The starting design was a 74-residue minibinder that laid two helices against the signal recognition particle 19 kDa protein of a Candidatus Bathyarchaeota archaeon. All structures and outcomes were computed rather than measured, with each effect judged by comparing predicted interfaces.

Target sequence: MRKKDKTVIWPAYFDSNRTRKMGRRISKNLAVRSPKINEIVNVVSKLGFQCELNPDISYPKKPWVRTGLLLIEKRYSKGELINKIAANLVKNRANPIRNEKKKS

Starting design: DEYEEDKAEFRAYMREYVRSVREYARKNGLSRRQIREVRQIFRNMVRFWRDYFGGSEEETEELREELEEILESQ

The binder's first helix presented Glu2, Asp6 and Glu9 to a basic patch formed by target Arg25, Lys74 and Lys78, then ran past target Trp10, Pro60 and Pro63. Its second helix returned from target Trp64 across Ile57, Leu69 and Leu71.

## Mutant 1: Glu2Asp

According to the structural model, Glu2Asp left binding essentially unaffected. The shorter acid kept the salt bridge to target Lys74 and the hydrogen bond to the Lys78 backbone, while its packing moved from target Ser77 and Lys78 to Lys74. The starting design remained the running best.

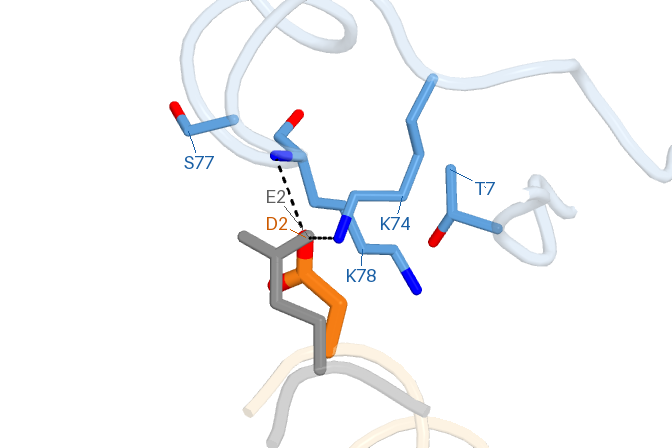
Glu2Asp near target Lys74, Ser77 and Lys78, with the old side chain gray, the new one orange and target residues blue. Here and below, any dashes link polar atoms that lie close in one sampled model; the description keeps to bonds found in a majority of the models.

## Mutant 2: Tyr13Lys and Tyr52Val

Modeled together, Tyr13Lys and Tyr52Val appeared to enhance binding, and both were kept. Binder Tyr13 had rested against target Trp10, Ile57 and Ser58, whereas lysine lay along Tyr59 and Pro60. Valine still met target Leu71 but gave up the tyrosine's contacts with Lys3. This comparison could not divide the credit between them.

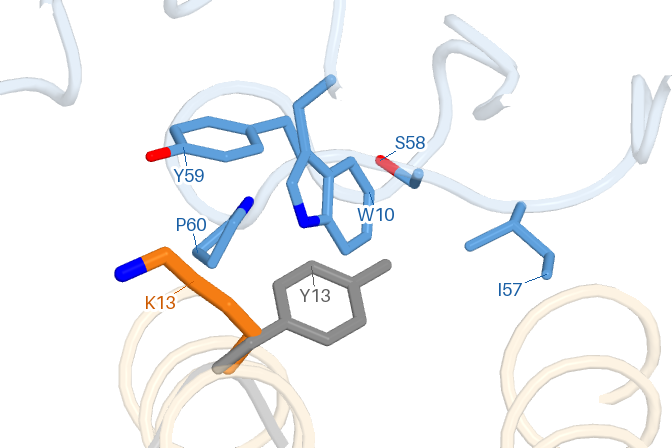
Tyr13Lys beside target Trp10, Ile57, Ser58, Tyr59 and Pro60.

## Mutant 3: Arg50Tyr

Arg50Tyr was predicted to be a wash and was not kept. Neither side chain made steady contact with the target from this second-helix position, which probably explained the indifference.

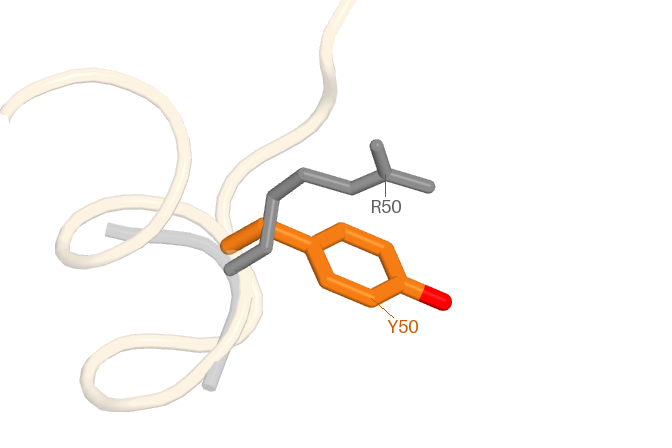
Arg50Tyr, with no target residue close enough to draw.

## Mutant 4: Tyr17Thr

With the running best as the baseline, Tyr17Thr raised predicted affinity and was carried forward. Threonine still touched target Pro63, though without the tyrosine's hydrogen bond to its backbone or contact with target Ser58. Binder Leu30 and Val38 gained contact with target Trp64, suggesting that a smaller residue let this end settle more closely.

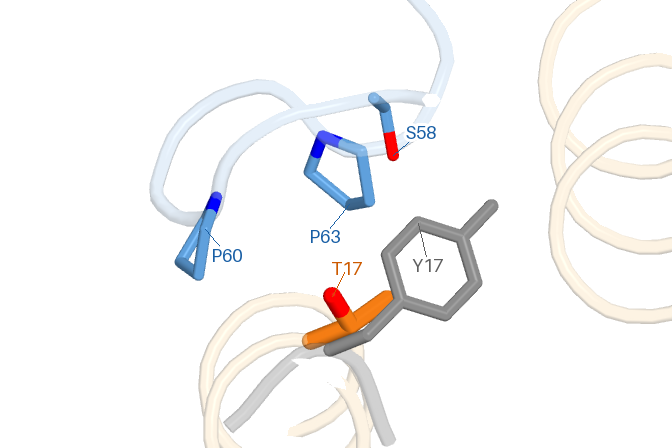
Tyr17Thr beside target Ser58, Pro60 and Pro63.

## Mutant 5: Asp6Ala and Phe53His

Following Asp6Ala and Phe53His, predicted affinity fell far below the running best, and both were discarded. The mutant could not be placed reliably on the target. Alanine could reproduce neither the aspartate's salt bridge to target Lys78 nor its hydrogen bond to the Val8 backbone. Binder Phe53 had only grazed the target, making Asp6Ala the likelier cause, although it was not isolated.

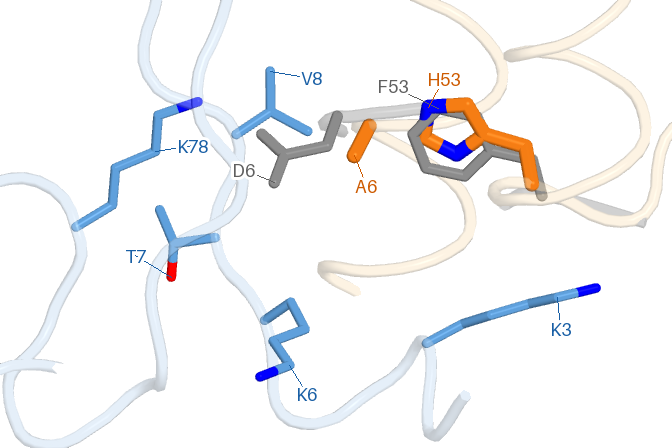
Asp6Ala and Phe53His laid onto the earlier pose, near target Lys3, Val8 and Lys78.

## Mutant 6: Tyr3Phe and Met45Ala

When introduced into this binder, Tyr3Phe and Met45Ala greatly impaired predicted binding and were dropped. Phenylalanine preserved the contacts with target Lys3 and Lys4, but alanine scarcely reached Ile57, which methionine had covered. Binder Ile41 also lost target Ile57. Poorer burial of that hydrophobic residue was a plausible, unproven explanation.

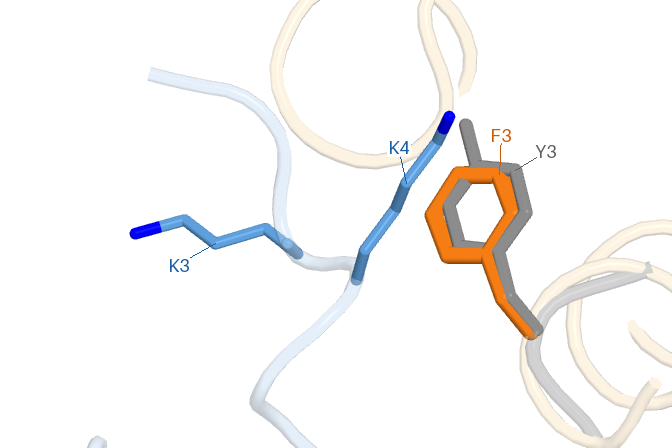
Tyr3Phe beside target Lys3 and Lys4.

## Mutant 7: Gln34Ala

According to the model, Gln34Ala sharply decreased binding, so glutamine stayed. Both residues touched target Trp64, so the local contacts did not explain the large loss. Elsewhere, binder Lys13, Ser20 and Gln40 lost target Pro60, Pro63 and Arg66, respectively, hinting at a wider loosening.

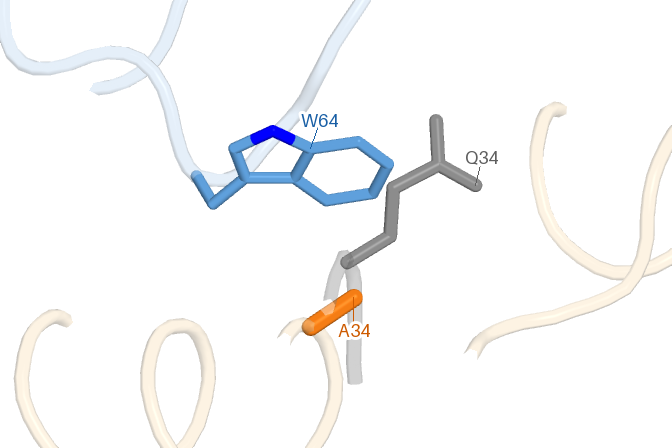
Gln34Ala beside target Trp64.

## Mutant 8: Lys13Arg and Ile41Phe

The modeled pair Lys13Arg and Ile41Phe appeared to impair binding severely and was rejected. Arginine left target Tyr59 and Pro60 for Trp10, approaching the like charge of target Arg18. Phenylalanine kept target Ile57 but exchanged Ser58, Trp64 and Arg66 for Val65. The binder shifted, perhaps through repulsion, crowding or both.

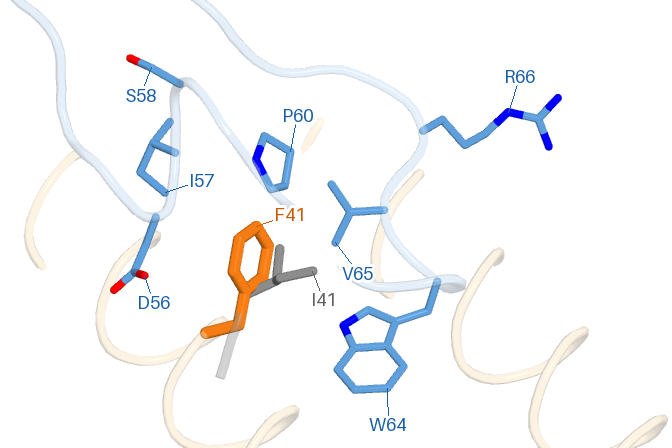
Ile41Phe among target Ile57, Ser58, Trp64, Val65 and Arg66.

## Mutant 9: Phe48Met

Phe48Met was a predicted setback and was not retained. Methionine kept the contacts with target Asn54, Ile57 and Leu69 but lost Leu71. A flexible chain probably covered this largely hydrophobic patch less well than a flat ring.

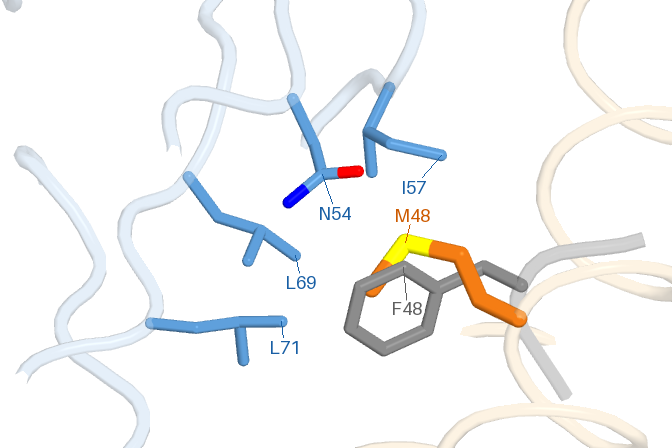
Phe48Met against target Asn54, Ile57, Leu69 and Leu71.

## Mutant 10: Ile41Thr

Against the running best, Ile41Thr lowered predicted affinity and was discarded. Isoleucine had nestled among target Ile57, Ser58, Trp64 and Arg66. Threonine instead touched target Pro63 and hydrogen-bonded to its backbone and to Ser58. These polar bonds apparently did not repay the lost packing.

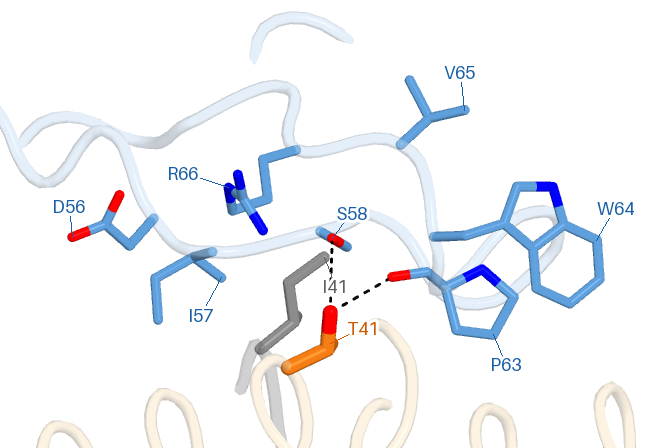
Ile41Thr among target Ile57, Ser58, Pro63, Trp64 and Arg66.

## Mutant 11: Phe10Met

Computed affinity decreased following Phe10Met, so phenylalanine stayed. Its ring had spanned target Trp10, Ile57 and Leu69 from the first helix, whereas methionine reached only Trp10. As at binder position 48, the ring's breadth seemed to matter.

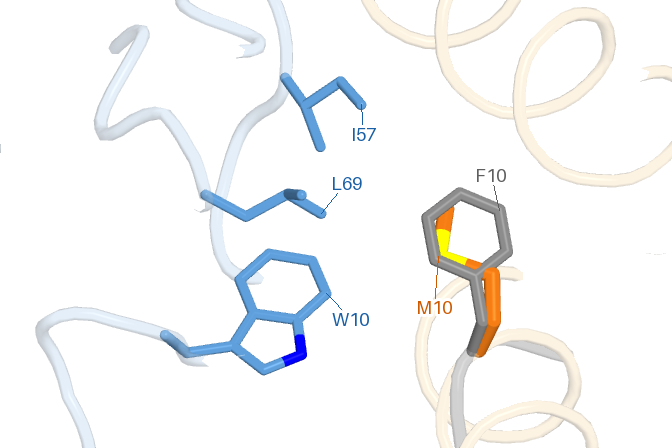
Phe10Met beside target Trp10, Ile57 and Leu69.

## Mutant 12: Glu2Asp

When introduced into the current running best, Glu2Asp improved predicted binding and was kept. The bonds to target Lys74 and the Lys78 backbone survived, while binder Asp6 gained a hydrogen bond to target Thr7 and binder Val52 met target Lys3. The same mutation had been neutral in the starting design, so its value apparently depended on the intervening changes.

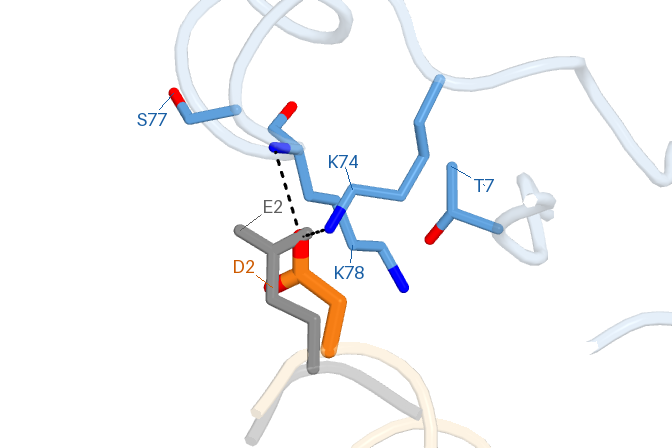
Glu2Asp near target Thr7, Lys74, Ser77 and Lys78.

## Mutant 13: Lys13Tyr

According to the structural model, Lys13Tyr greatly decreased binding, and lysine was retained. The restored tyrosine regained target Trp10, Ile57 and Ser58 and kept Pro60, but lost Tyr59. Salt bridges also vanished from binder Glu9 to target Lys78 and from binder Glu37 to target Arg66. This reversal isolated the benefit of lysine and suggested that the ring's local packing came at the expense of the overall fit.

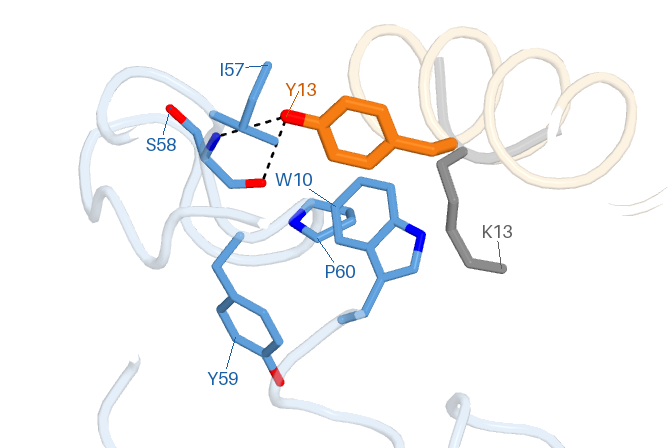
Lys13Tyr beside target Trp10, Ile57, Ser58, Tyr59 and Pro60.

## Mutant 14: Asp51Arg

As modeled, Asp51Arg appeared to enhance binding, giving a new running best. Aspartate had lacked a steady partner, whereas the longer, positive arginine formed a salt bridge with target Glu52 and a hydrogen bond with Asn54. These gains seemingly outweighed some lost packing on target Lys3, Lys4 and Leu71.

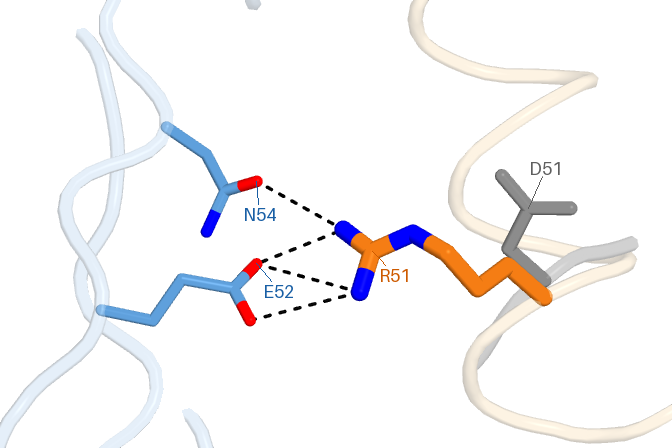
Asp51Arg beside target Glu52 and Asn54.

## Mutant 15: Gln34His

Gln34His was likely a wash for predicted binding and was not adopted. Histidine leaned on target Trp64 as glutamine had. Given the result with alanine, this position seemed to need some bulk or polarity, but not specifically an amide.

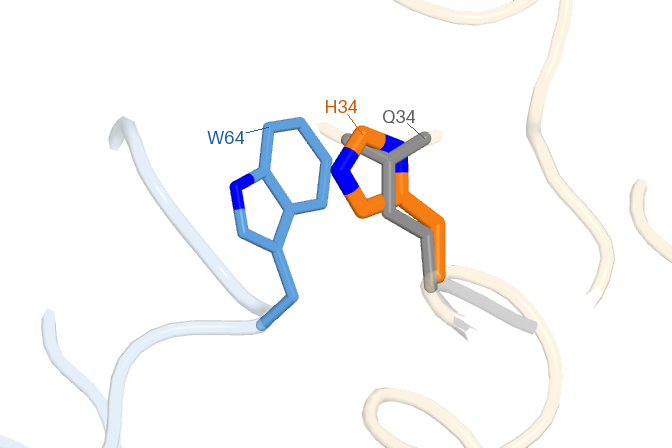
Gln34His beside target Trp64.

## Mutant 16: Asp1Glu and Asp2Thr

Relative to the running best, Asp1Glu and Asp2Thr kept predicted affinity at baseline, and neither was carried forward. Binder position 1 had no steady contact either way. Threonine replaced the salt bridge to target Lys74 with a hydrogen bond and still touched Lys78, though without bonding to its backbone. A charge here therefore seemed dispensable, at least in this pairing.

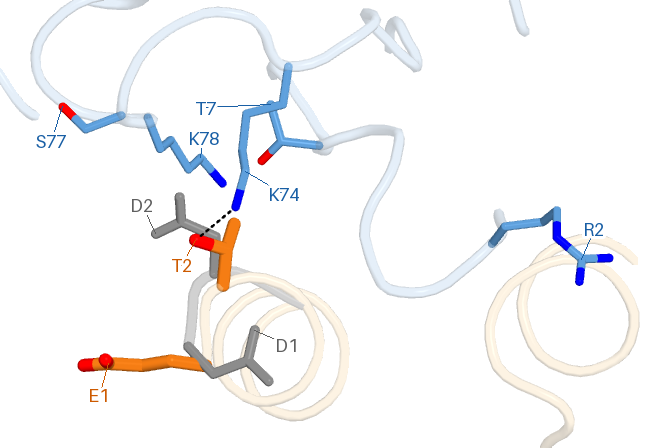
Asp2Thr and Asp1Glu near target Arg2, Lys74 and Lys78.

## Mutant 17: Phe48Tyr

Following Phe48Tyr, predicted affinity decreased steeply, and the running best stood. Tyrosine kept target Asn54 and Leu69 but lost Val8 and Ile57, and binder Glu9 and Glu37 lost their salt bridges to target Lys78 and Arg66. The added hydroxyl was probably hard to accommodate on this mostly nonpolar surface.

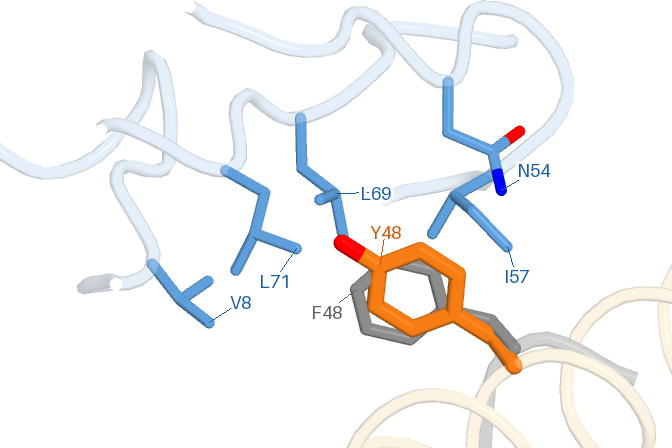
Phe48Tyr against target Val8, Asn54, Ile57, Leu69 and Leu71.

## The final design

Mutant 14 was the overall best, carrying Glu2Asp, Tyr13Lys, Tyr17Thr, Asp51Arg and Tyr52Val. It was predicted to bind far better than the starting design, with a confidently modeled interface.

Final design: DDYEEDKAEFRAKMRETVRSVREYARKNGLSRRQIREVRQIFRNMVRFWRRVFGGSEEETEELREELEEILESQ

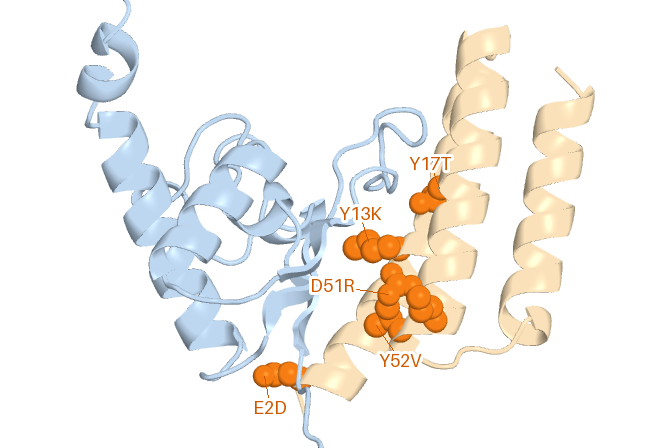
The final complex, with the target pale blue, the binder pale orange and side chains that differ from the start as orange spheres.

The predictions favored a hydrophobic center, with binder Phe10, Ile41, Phe48 and probably Met45 covering the surface around target Trp10, Ile57 and Leu69. Complementary charges flanked it: binder Asp6 and Glu9 faced target Lys78, binder Glu37 faced target Arg66, and binder Arg51 reached target Glu52. Binder position 2 suited a short polar residue. Along the target loop from Tyr59 to Trp64, the preferred binder residues were lysine at 13, the small threonine at 17, and glutamine or histidine at 34.

The predictions disfavored methionine at binder position 10 or 48, tyrosine at 13 or 48, threonine at 41 and alanine at 34. They also cautioned against alanine at 6 or 45, arginine at 13 and phenylalanine at 41, although each of these was seen only alongside another mutation.